# Substitutions in a minibinder against PxpB

The target was the 5-oxoprolinase subunit PxpB from Actinomycetota.

Target sequence: MGPLAALIETAAPAALRAEIVRRALPGVEDVVPGARTVLVRWRPGPAPELAWLTSWRPDEASAATGREVTIDVHYDGPDLDDVAASTGLDRDRVVALHVGAVYTVAFTGFAPGFGYLTGLPDVLHVPRRDSPRTRVPAGAVGLAGEFTGIYPRPSPGGWQLIGHTDQPLWDPSAHPPALLAPGDRVRFVPC

Starting binder sequence: MKIYYFDEDDLVAYSIYKNMQFLGLGDGFKSFEEFKKKIDENKEKFDKLKKKFKKVYKKIEDVWYSDDFDEEKYYKLYIKLFKLNKKIKKLLS

Structure prediction before any mutation:
Amino acid sequence: MGPLAALIETAAPAALRAEIVRRALPGVEDVVPGARTVLVRWRPGPAPELAWLTSWRPDEASAATGREVTIDVHYDGPDLDDVAASTGLDRDRVVALHVGAVYTVAFTGFAPGFGYLTGLPDVLHVPRRDSPRTRVPAGAVGLAGEFTGIYPRPSPGGWQLIGHTDQPLWDPSAHPPALLAPGDRVRFVPC
Amino acid sequence: MKIYYFDEDDLVAYSIYKNMQFLGLGDGFKSFEEFKKKIDENKEKFDKLKKKFKKVYKKIEDVWYSDDFDEEKYYKLYIKLFKLNKKIKKLLS
Repeated sequence: MGPLAALIETAAPAALRAEIVRRALPGVEDVVPGARTVLVRWRPGPAPELAWLTSWRPDEASAATGREVTIDVHYDGPDLDDVAASTGLDRDRVVALHVGAVYTVAFTGFAPGFGYLTGLPDVLHVPRRDSPRTRVPAGAVGLAGEFTGIYPRPSPGGWQLIGHTDQPLWDPSAHPPALLAPGDRVRFVPC
Repeated sequence: MKIYYFDEDDLVAYSIYKNMQFLGLGDGFKSFEEFKKKIDENKEKFDKLKKKFKKVYKKIEDVWYSDDFDEEKYYKLYIKLFKLNKKIKKLLS
């Protein structure tokens, strides 16, 4: 039986994801960006034609197809002071940098409902906690490496928690029920 | 541009690798290639844990998409997944 997925290393994961989706390659079921990768998964059968990747270059216009979402955040996270200290910034500057960026949503099948947001300023790329919390509450806003994100439901987790939102990330009465979808652009607003 | 092709076993291993990082169990592995190498050295024991991981993860998805979301059941399942990831980390370290 042939392969079922390809992990592609790239400097431009959002642009590559958009291009793969645009090409509508037969059999492709999922296109999952990471920090420097895109994972393409397809149903059993012939692998999609990926030879074009050798000559492909990102196009800035191809990145912006999702809707815009604003999320209100109380920047009261228990790790905010530690993030400020480890980055050499004060609290207000950490918040300003987090608020000042526009993020793009990525989903993985590894954490349903958890949106990994790309676009985090380099200075805020902090490591995960050495000792994960047993229970991170729903709505917690965190940082880990190149990502920011929001815990949609309680779980253990090692992200550095800088704030929380009261906005539900999953509302069964909404259509769609998820607040965030892959390709959406996200802004955080302090409240 | 590097492309790594995954069979089904590779895809599941990659899922465990990424989930381990989501759960805050650290960066005990520098790359997915290193993670896979450790799996190969411990294949039989890893395969047992992999099967348990797949079962728990499927239950988490079922709870997530259920009409009557049960937050405490969801959390307890994630604790099970956390414990499984700790065992996998210990096996492969």

All structures and binding effects described here were predicted by computation, and none was measured in an experiment.

## K2R, Y5A and F82Y

The variant with K2R, Y5A and F82Y ranked lower than the starting design and was dropped. On the binder's first strand, Tyr5 had lain against target Pro3, Ala6 and Trp42, whereas alanine reached only Pro3. Binder Arg2 preserved the backbone hydrogen bond to target Glu9, and Tyr82, in the binder's third helix, kept target Pro156 but lost Pro132. Reduced nonpolar contact at position 5 or 82 may have been responsible.

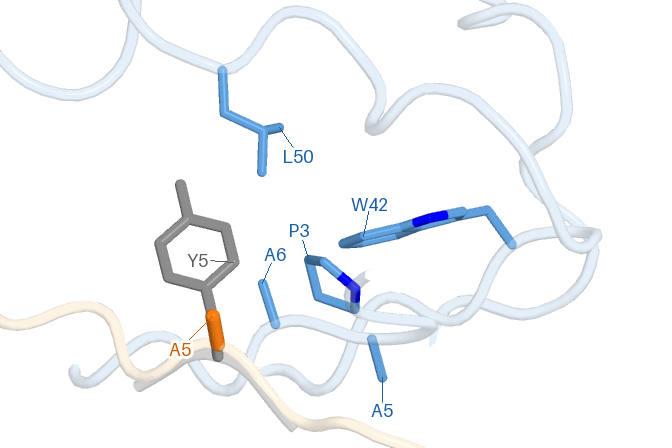
Y5A, with the old side chain in gray, the new one in orange, and target residues including Pro3, Ala6 and Trp42 in blue. Only one of the repeated predictions is pictured each time, with dashes for its possible hydrogen bonds; the text goes by what most predictions agree on, which may be fewer bonds.

## F6I, L11Q and Y75Q

Combining F6I, L11Q and Y75Q left the ranking about the same. On the binder strand, Ile6 lost phenylalanine's contact with target Leu7 and its backbone bond to Leu4. Gln11, in the binder's first helix, met target Ala5 instead of Arg41, while binder Gln75 retained tyrosine's hydrogen bond to the target Thr134 backbone. Gains elsewhere, including a bond from binder Tyr14 to target Thr37, may have offset the losses.

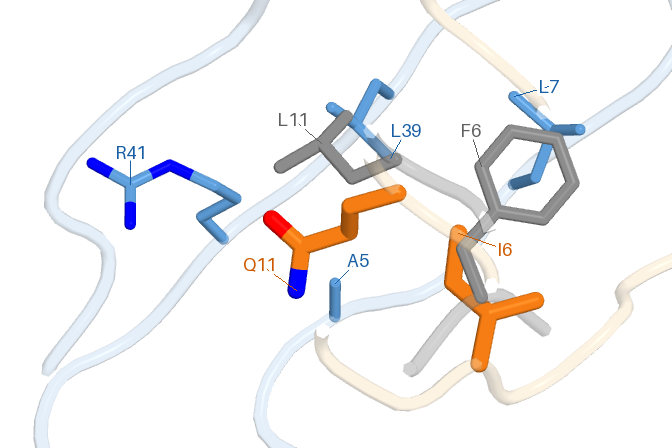
F6I and L11Q beside target Ala5, Leu7, Leu39 and Arg41.

## F22H and Y75W

With F22H and Y75W, the modelled interface was essentially as good as before. Phe22, in the binder's first helix, had rested against target Ala111, Phe114 and Tyr151. Histidine, which is both aromatic and polar, sat among target Phe110, Phe114 and Trp159, hydrogen-bonded to Tyr116 and bonded through its backbone to Arg128. Binder Trp75 kept the bond to target Thr134 but lost Ser155. Neither substitution was adopted from this variant.

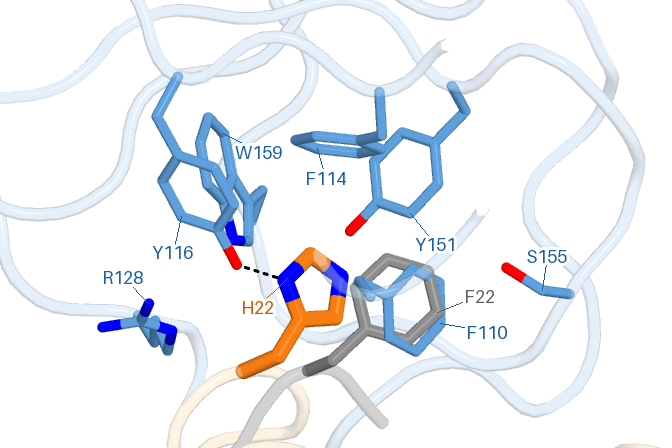
F22H among target residues including Phe110, Phe114, Tyr116, Arg128 and Trp159.

## E41K and I79L

The E41K and I79L variant ranked about level with the starting design. Position 41, in the binder's second helix, had no lasting contact with the target with either charge. In the third helix, Ile79 had leaned on target Pro156, while leucine only grazed Pro156 and Thr134. The backbone bond from binder Gln21 to target Arg128 also disappeared, at no evident net cost.

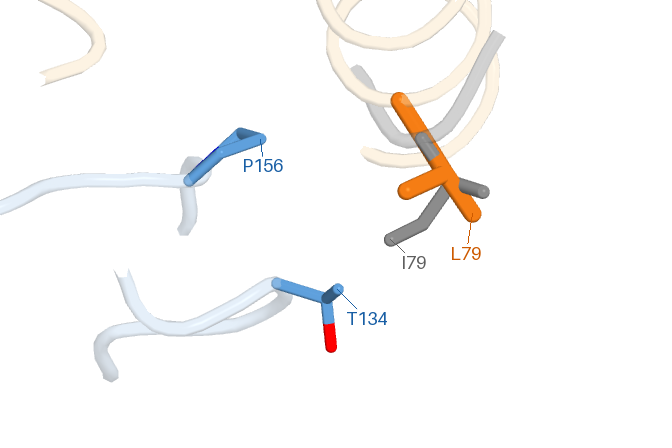
I79L next to target Thr134 and Pro156.

## Y14G and E72A

Y14G with E72A ranked far lower, and the binder could no longer be placed reliably on the target. Binder Tyr14 had covered target Leu7, Leu39 and Phe110 from the first helix, and Glu72, in the third, had formed a salt bridge with target Arg135. Glycine offers no side chain to such a hydrophobic patch and tends to destabilize helices. That made it a plausible cause, although this variant did not separate the substitutions.

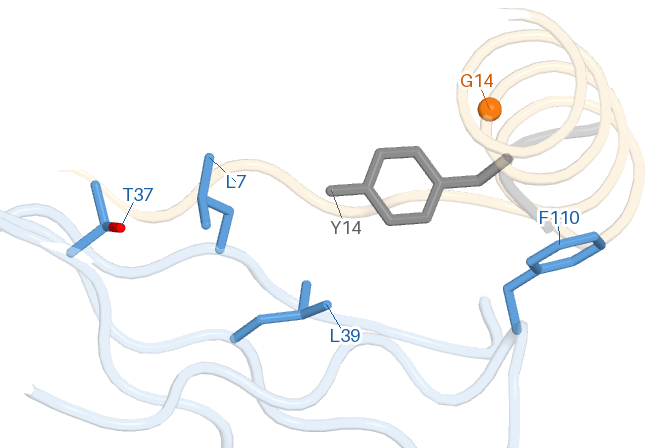
Y14G with target Leu7, Thr37, Leu39 and Phe110.

## Q21F and F22L

No clear change in rank followed Q21F and F22L. Binder Gln21 had made a backbone hydrogen bond to target Arg128, and phenylalanine exchanged it for contact with target Phe147 and Trp159. Next door, binder Leu22 kept target Phe114 and traded Ala111 and Tyr151 for Tyr116. This aromatic region seemed to accept a different hydrophobic arrangement without rewarding it.

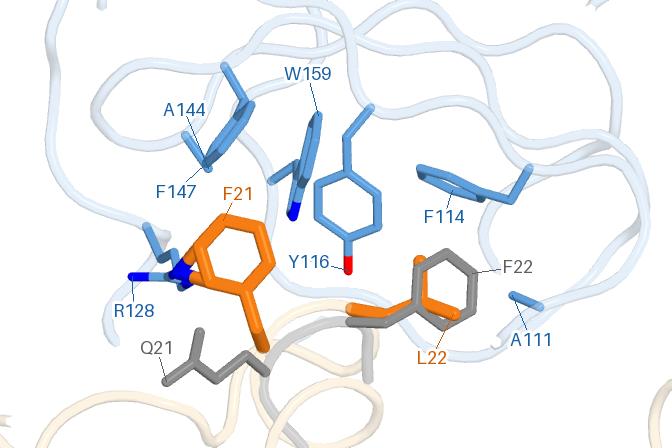
Q21F and F22L near target Phe114, Tyr116, Arg128, Phe147 and Trp159.

## N19H and E72I

The modelled interface deteriorated with N19H and E72I. In the binder's first helix, Asn19 had hydrogen-bonded to the backbone of target Phe110, whereas histidine simply lay against that residue. Binder Ile72 could not form the salt bridge to target Arg135, and nearby binder Tyr75 lost its hold on target Thr134 and Arg135. Losing polar contacts on both helices at once may explain the decline.

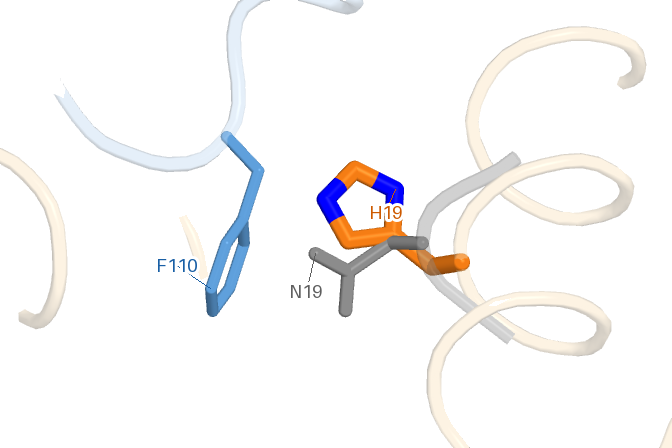
N19H beside target Phe110.

## I60M and E72D

I60M together with E72D made little difference to the ranking. In the binder's second helix, Ile60 had only brushed target Pro112, and methionine was just as marginal against Phe110. Binder Asp72 kept the negative charge but lost the salt bridge to target Arg135, perhaps because it was shorter. Meanwhile, binder Trp64 gained a hydrogen bond to the target Pro112 backbone, which may have compensated.

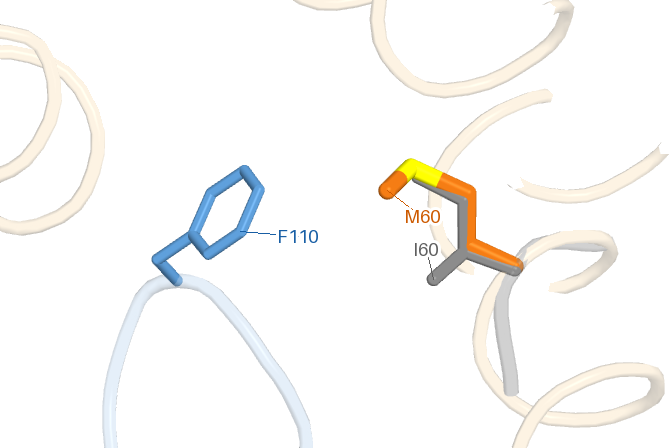
I60M near target Phe110, with the old binder superimposed on the new pose.

## I60L and E72L

The variant carrying I60L and E72L also ranked about the same, leaving the starting design as the best design so far. Binder Leu60 made fuller contact than isoleucine had, settling against target Phe110, and binder Trp64 again bonded to target Pro112. Leucine at position 72 gave up the bridge to target Arg135, which again suggested that this charge pair was not essential.

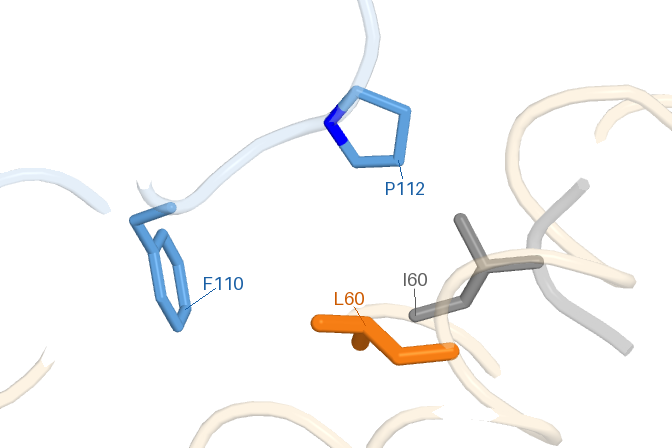
I60L with target Phe110 and Pro112.

## F22M and L23M

Introducing F22M and L23M left the rank roughly where it was. Binder Met22 replaced the ring's contacts with one to target Tyr116 and a backbone hydrogen bond to Trp159. Binder Met23 left target Pro156, where leucine had rested, and made a backbone bond to Arg128 as binder Gln21 lost its own. The flexible side chains appeared to redistribute contacts without net benefit and were not kept.

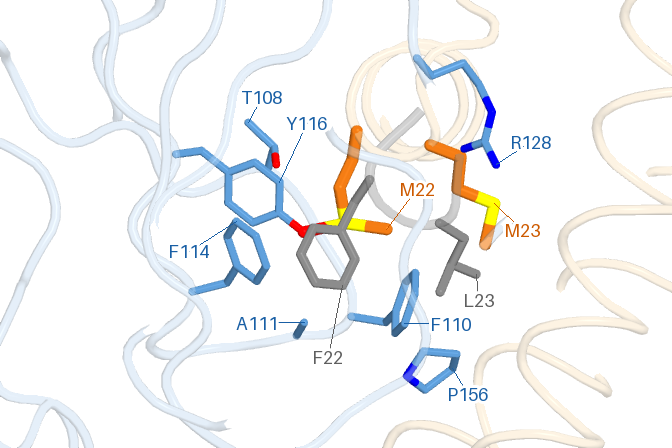
F22M and L23M among target residues including Phe114, Tyr116, Arg128 and Pro156.

## F6L, F22H and Y78E

The variant with F6L, F22H and Y78E ranked far higher and became the best design so far, so all three substitutions were carried forward. Binder Leu6 maintained the backbone pairing with target Leu4 and Ala5 but released Leu7 and Leu39, while binder Phe32 came into contact with Leu7. Binder His22 again lay among target Phe110, Phe114 and Trp159, with hydrogen bonds to Tyr116 and, through its backbone, Arg128. In the binder's third helix, Glu78 kept tyrosine's contact with target Ser155 but not Pro156.

Histidine seemed well suited to an aromatic site with a hydroxyl partner. However, it had made the same contacts alongside Y75W without raising the rank, so the gain could be credited only to the combination.

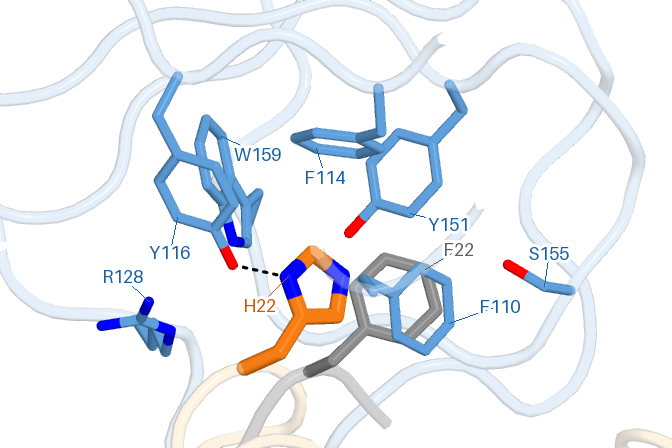
F22H with target Phe110, Phe114, Tyr116, Arg128 and Trp159 among its neighbours.

## D7A, Y75G and E78K

Adding D7A, Y75G and E78K gave a variant on a par with the best design so far, and it was not retained. Binder loop position 7 stayed at the fringe of target Pro3 and Leu4. Glycine at position 75 lost the hydrogen bond to target Thr134 and the ring's contacts with Arg135, Pro154 and Ser155. The long binder Lys78 reached target Phe110 and Pro156 and bonded to the Phe110 backbone, possibly making up for the missing tyrosine.

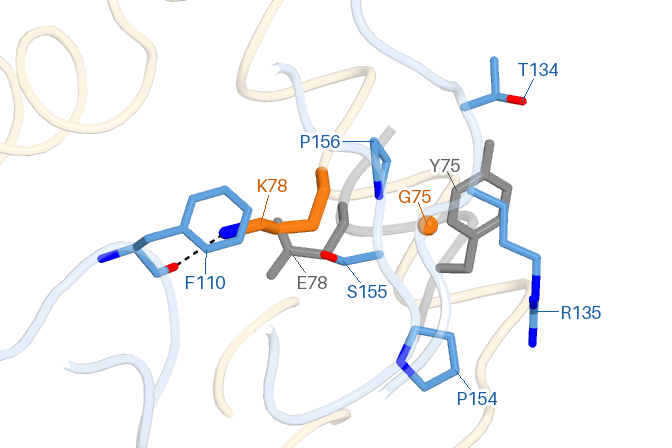
Y75G and E78K with target Phe110, Thr134, Arg135 and Pro154 through Pro156.

## Y5I and L11V

The ranking hardly moved with Y5I and L11V. Binder Ile5 lost target Trp42 but held Pro3 and, unlike the earlier alanine, Ala6. Binder Leu11 had fitted against target Ala5, Leu39 and Arg41, while the shorter valine only skimmed Ala5 and Arg41. A new contact between binder Leu25 and target Pro132 appeared, but the contacts did not clearly explain why the losses were tolerated.

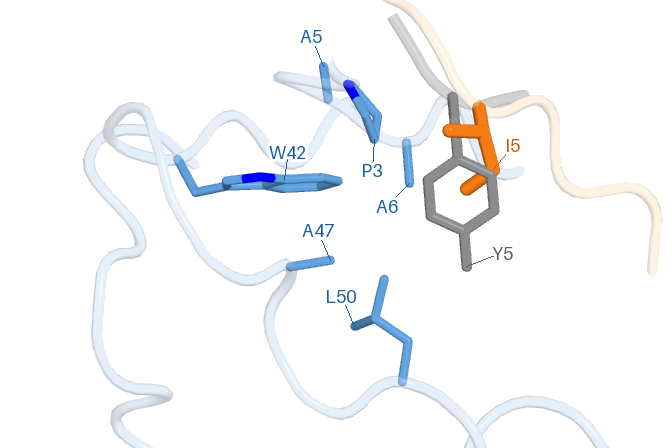
Y5I near target residues including Pro3, Ala6 and Trp42.

## K18A and G24P

K18A paired with G24P ranked lower. In the binder's first helix, alanine removed only a glancing contact between Lys18 and target Gly34. In the following loop, Gly24 had been at the edge of target Arg128, and proline met Pro132 instead. Binder Asn19 and Leu23 lost target Phe110 and Pro156, respectively. Proline's restricted backbone may have displaced these neighbours, though an effect of K18A could not be excluded.

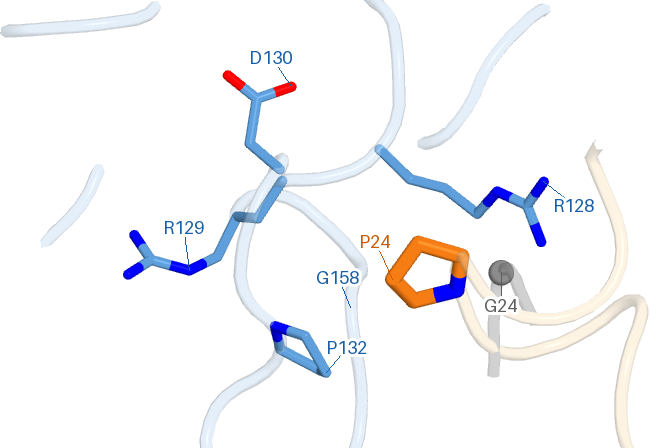
G24P beside target residues including Arg128, Pro132 and Gly158.

## M1A and E78W

With M1A and E78W, the modelled interface deteriorated. At the binder's N-terminus, Met1 had occupied a hydrophobic patch formed by target Ile8, Leu53 and Trp56, which alanine scarcely reached. Binder Trp78 added target Phe110 and Pro156 to the existing Ser155 contact, while binder Asn19 lost Phe110. Either the uncovered patch or crowding by the large indole could have outweighed the added contacts.

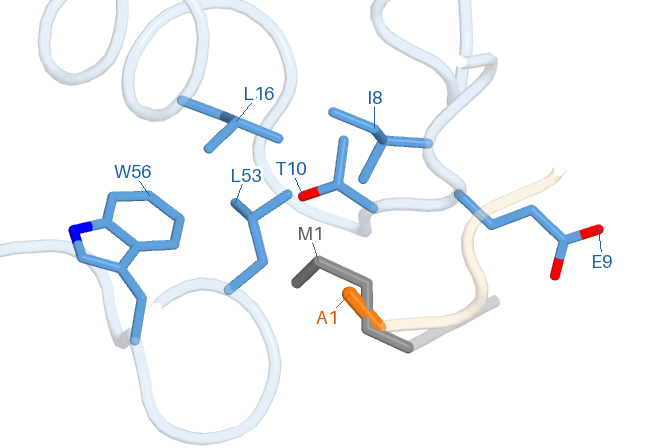
M1A facing target residues including Ile8, Leu53 and Trp56.

## H22L and G24E

The H22L and G24E variant ranked far lower. Binder Leu22 touched target Tyr116 but lost histidine's hydrogen bonds and its contacts with Phe110, Phe114 and Trp159. Binder Glu24 met target Pro132, as proline had, and binder Leu23 again came away from target Pro156. Leucine at position 22 had been tolerated beside Phe21 in the starting design, so the drop may have reflected the loss of histidine's particular interactions, of glycine's flexibility, or of both.

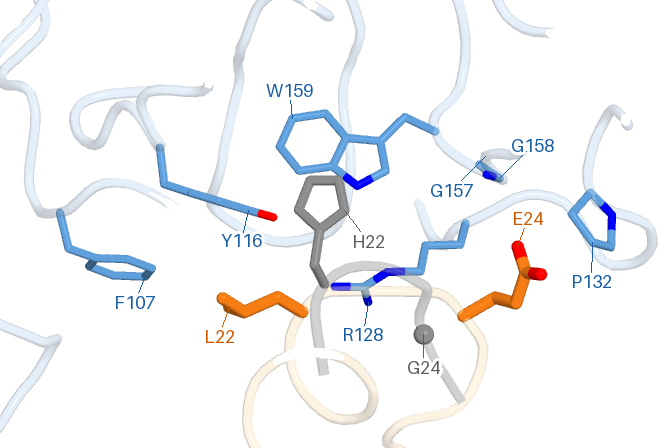
H22L and G24E with target residues including Tyr116, Arg128, Pro132 and Trp159.

## M1F, L23N and E78W

The modelled interface deteriorated sharply with M1F, L23N and E78W. Binder Phe1 retained methionine's partners and added target Thr10 and Leu16, and binder Trp78 again spanned target Phe110, Ser155 and Pro156. The polar Asn23, however, made only faint contacts where binder Leu23 had rested on target Pro156, and binder Trp64 lost its backbone bond to target Arg153. Loss of the nonpolar contact at position 23 was one possible cause, and bulk at position 78 another.

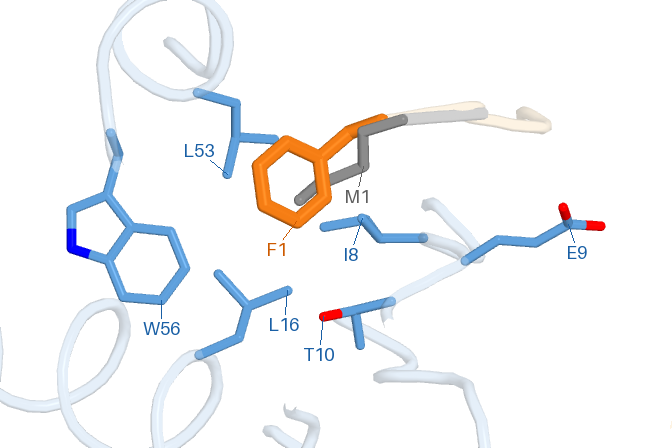
M1F among target residues including Ile8, Thr10, Leu16, Leu53 and Trp56.

## Y4L and I79L

The modelled interface improved with Y4L and I79L, and both were kept. On the binder strand, Leu4 preserved the backbone pairing with target Leu7 but dropped tyrosine's contact with Glu9. Binder Leu79 lay against target Thr134, as isoleucine had, and binder Glu71 lost a salt bridge to target Arg135. These contacts did not account for the gain. I79L had earlier appeared in a neutral variant, but on a different background, so Y4L could not take sole credit.

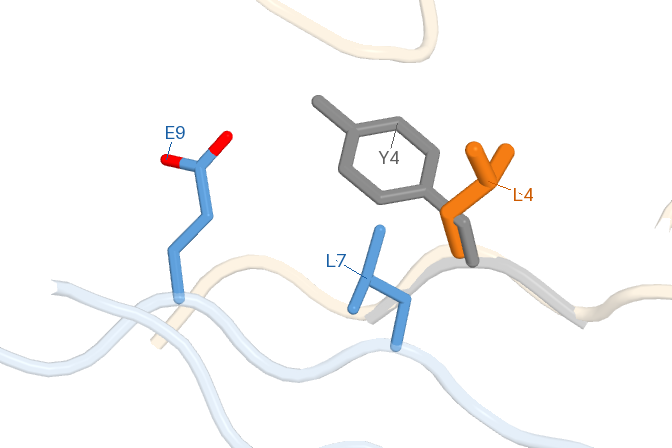
Y4L alongside target Leu7 and Glu9.

## The design with Y4L, F6L, F22H, Y78E and I79L

The best design overall carried Y4L, F6L, F22H, Y78E and I79L. It ranked far higher than the starting design, and its interface was predicted with confidence.

Final binder sequence: MKILYLDEDDLVAYSIYKNMQHLGLGDGFKSFEEFKKKIDENKEKFDKLKKKFKKVYKKIEDVWYSDDFDEEKYYKLELKLFKLNKKIKKLLS

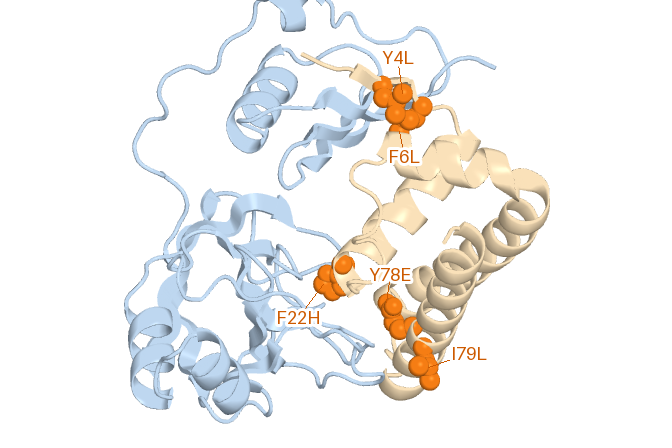
The whole final complex, with the target in pale blue, the binder in pale orange and the side chains that differ from the start as orange spheres.

## What the predictions favored

The predictions favored a binder strand paired by backbone hydrogen bonds with the target segment from Leu4 to Glu9. Leucine served at binder positions 4 and 6, while sizeable hydrophobic side chains at positions 1, 5 and 14 covered the target around Leu53, Ala6 and Leu39, respectively. Variants that cut these three back to alanine or glycine ranked lower, always in company with other substitutions.

At the end of the binder's first helix, the preferred arrangement was histidine at position 22, combining aromatic contact with a hydrogen bond to target Tyr116, then a nonpolar residue at 23 and glycine at 24. Farther along, binder Trp64 and Tyr65 lay against target Trp170, and binder Phe69 and Tyr74 against target Arg153, although none of these aromatic residues was varied.

The third helix was more permissive. Binder Glu72 and Tyr75 engaged target Arg135 in the final model, but each could be replaced in some combinations without loss of rank. At position 78, long polar side chains of either charge were accommodated. With the caution that no substitution was tested alone, the predictions argued against binder tryptophan at 78, histidine at 19, asparagine at 23, proline or glutamate at 24, and exchanging His22 for leucine.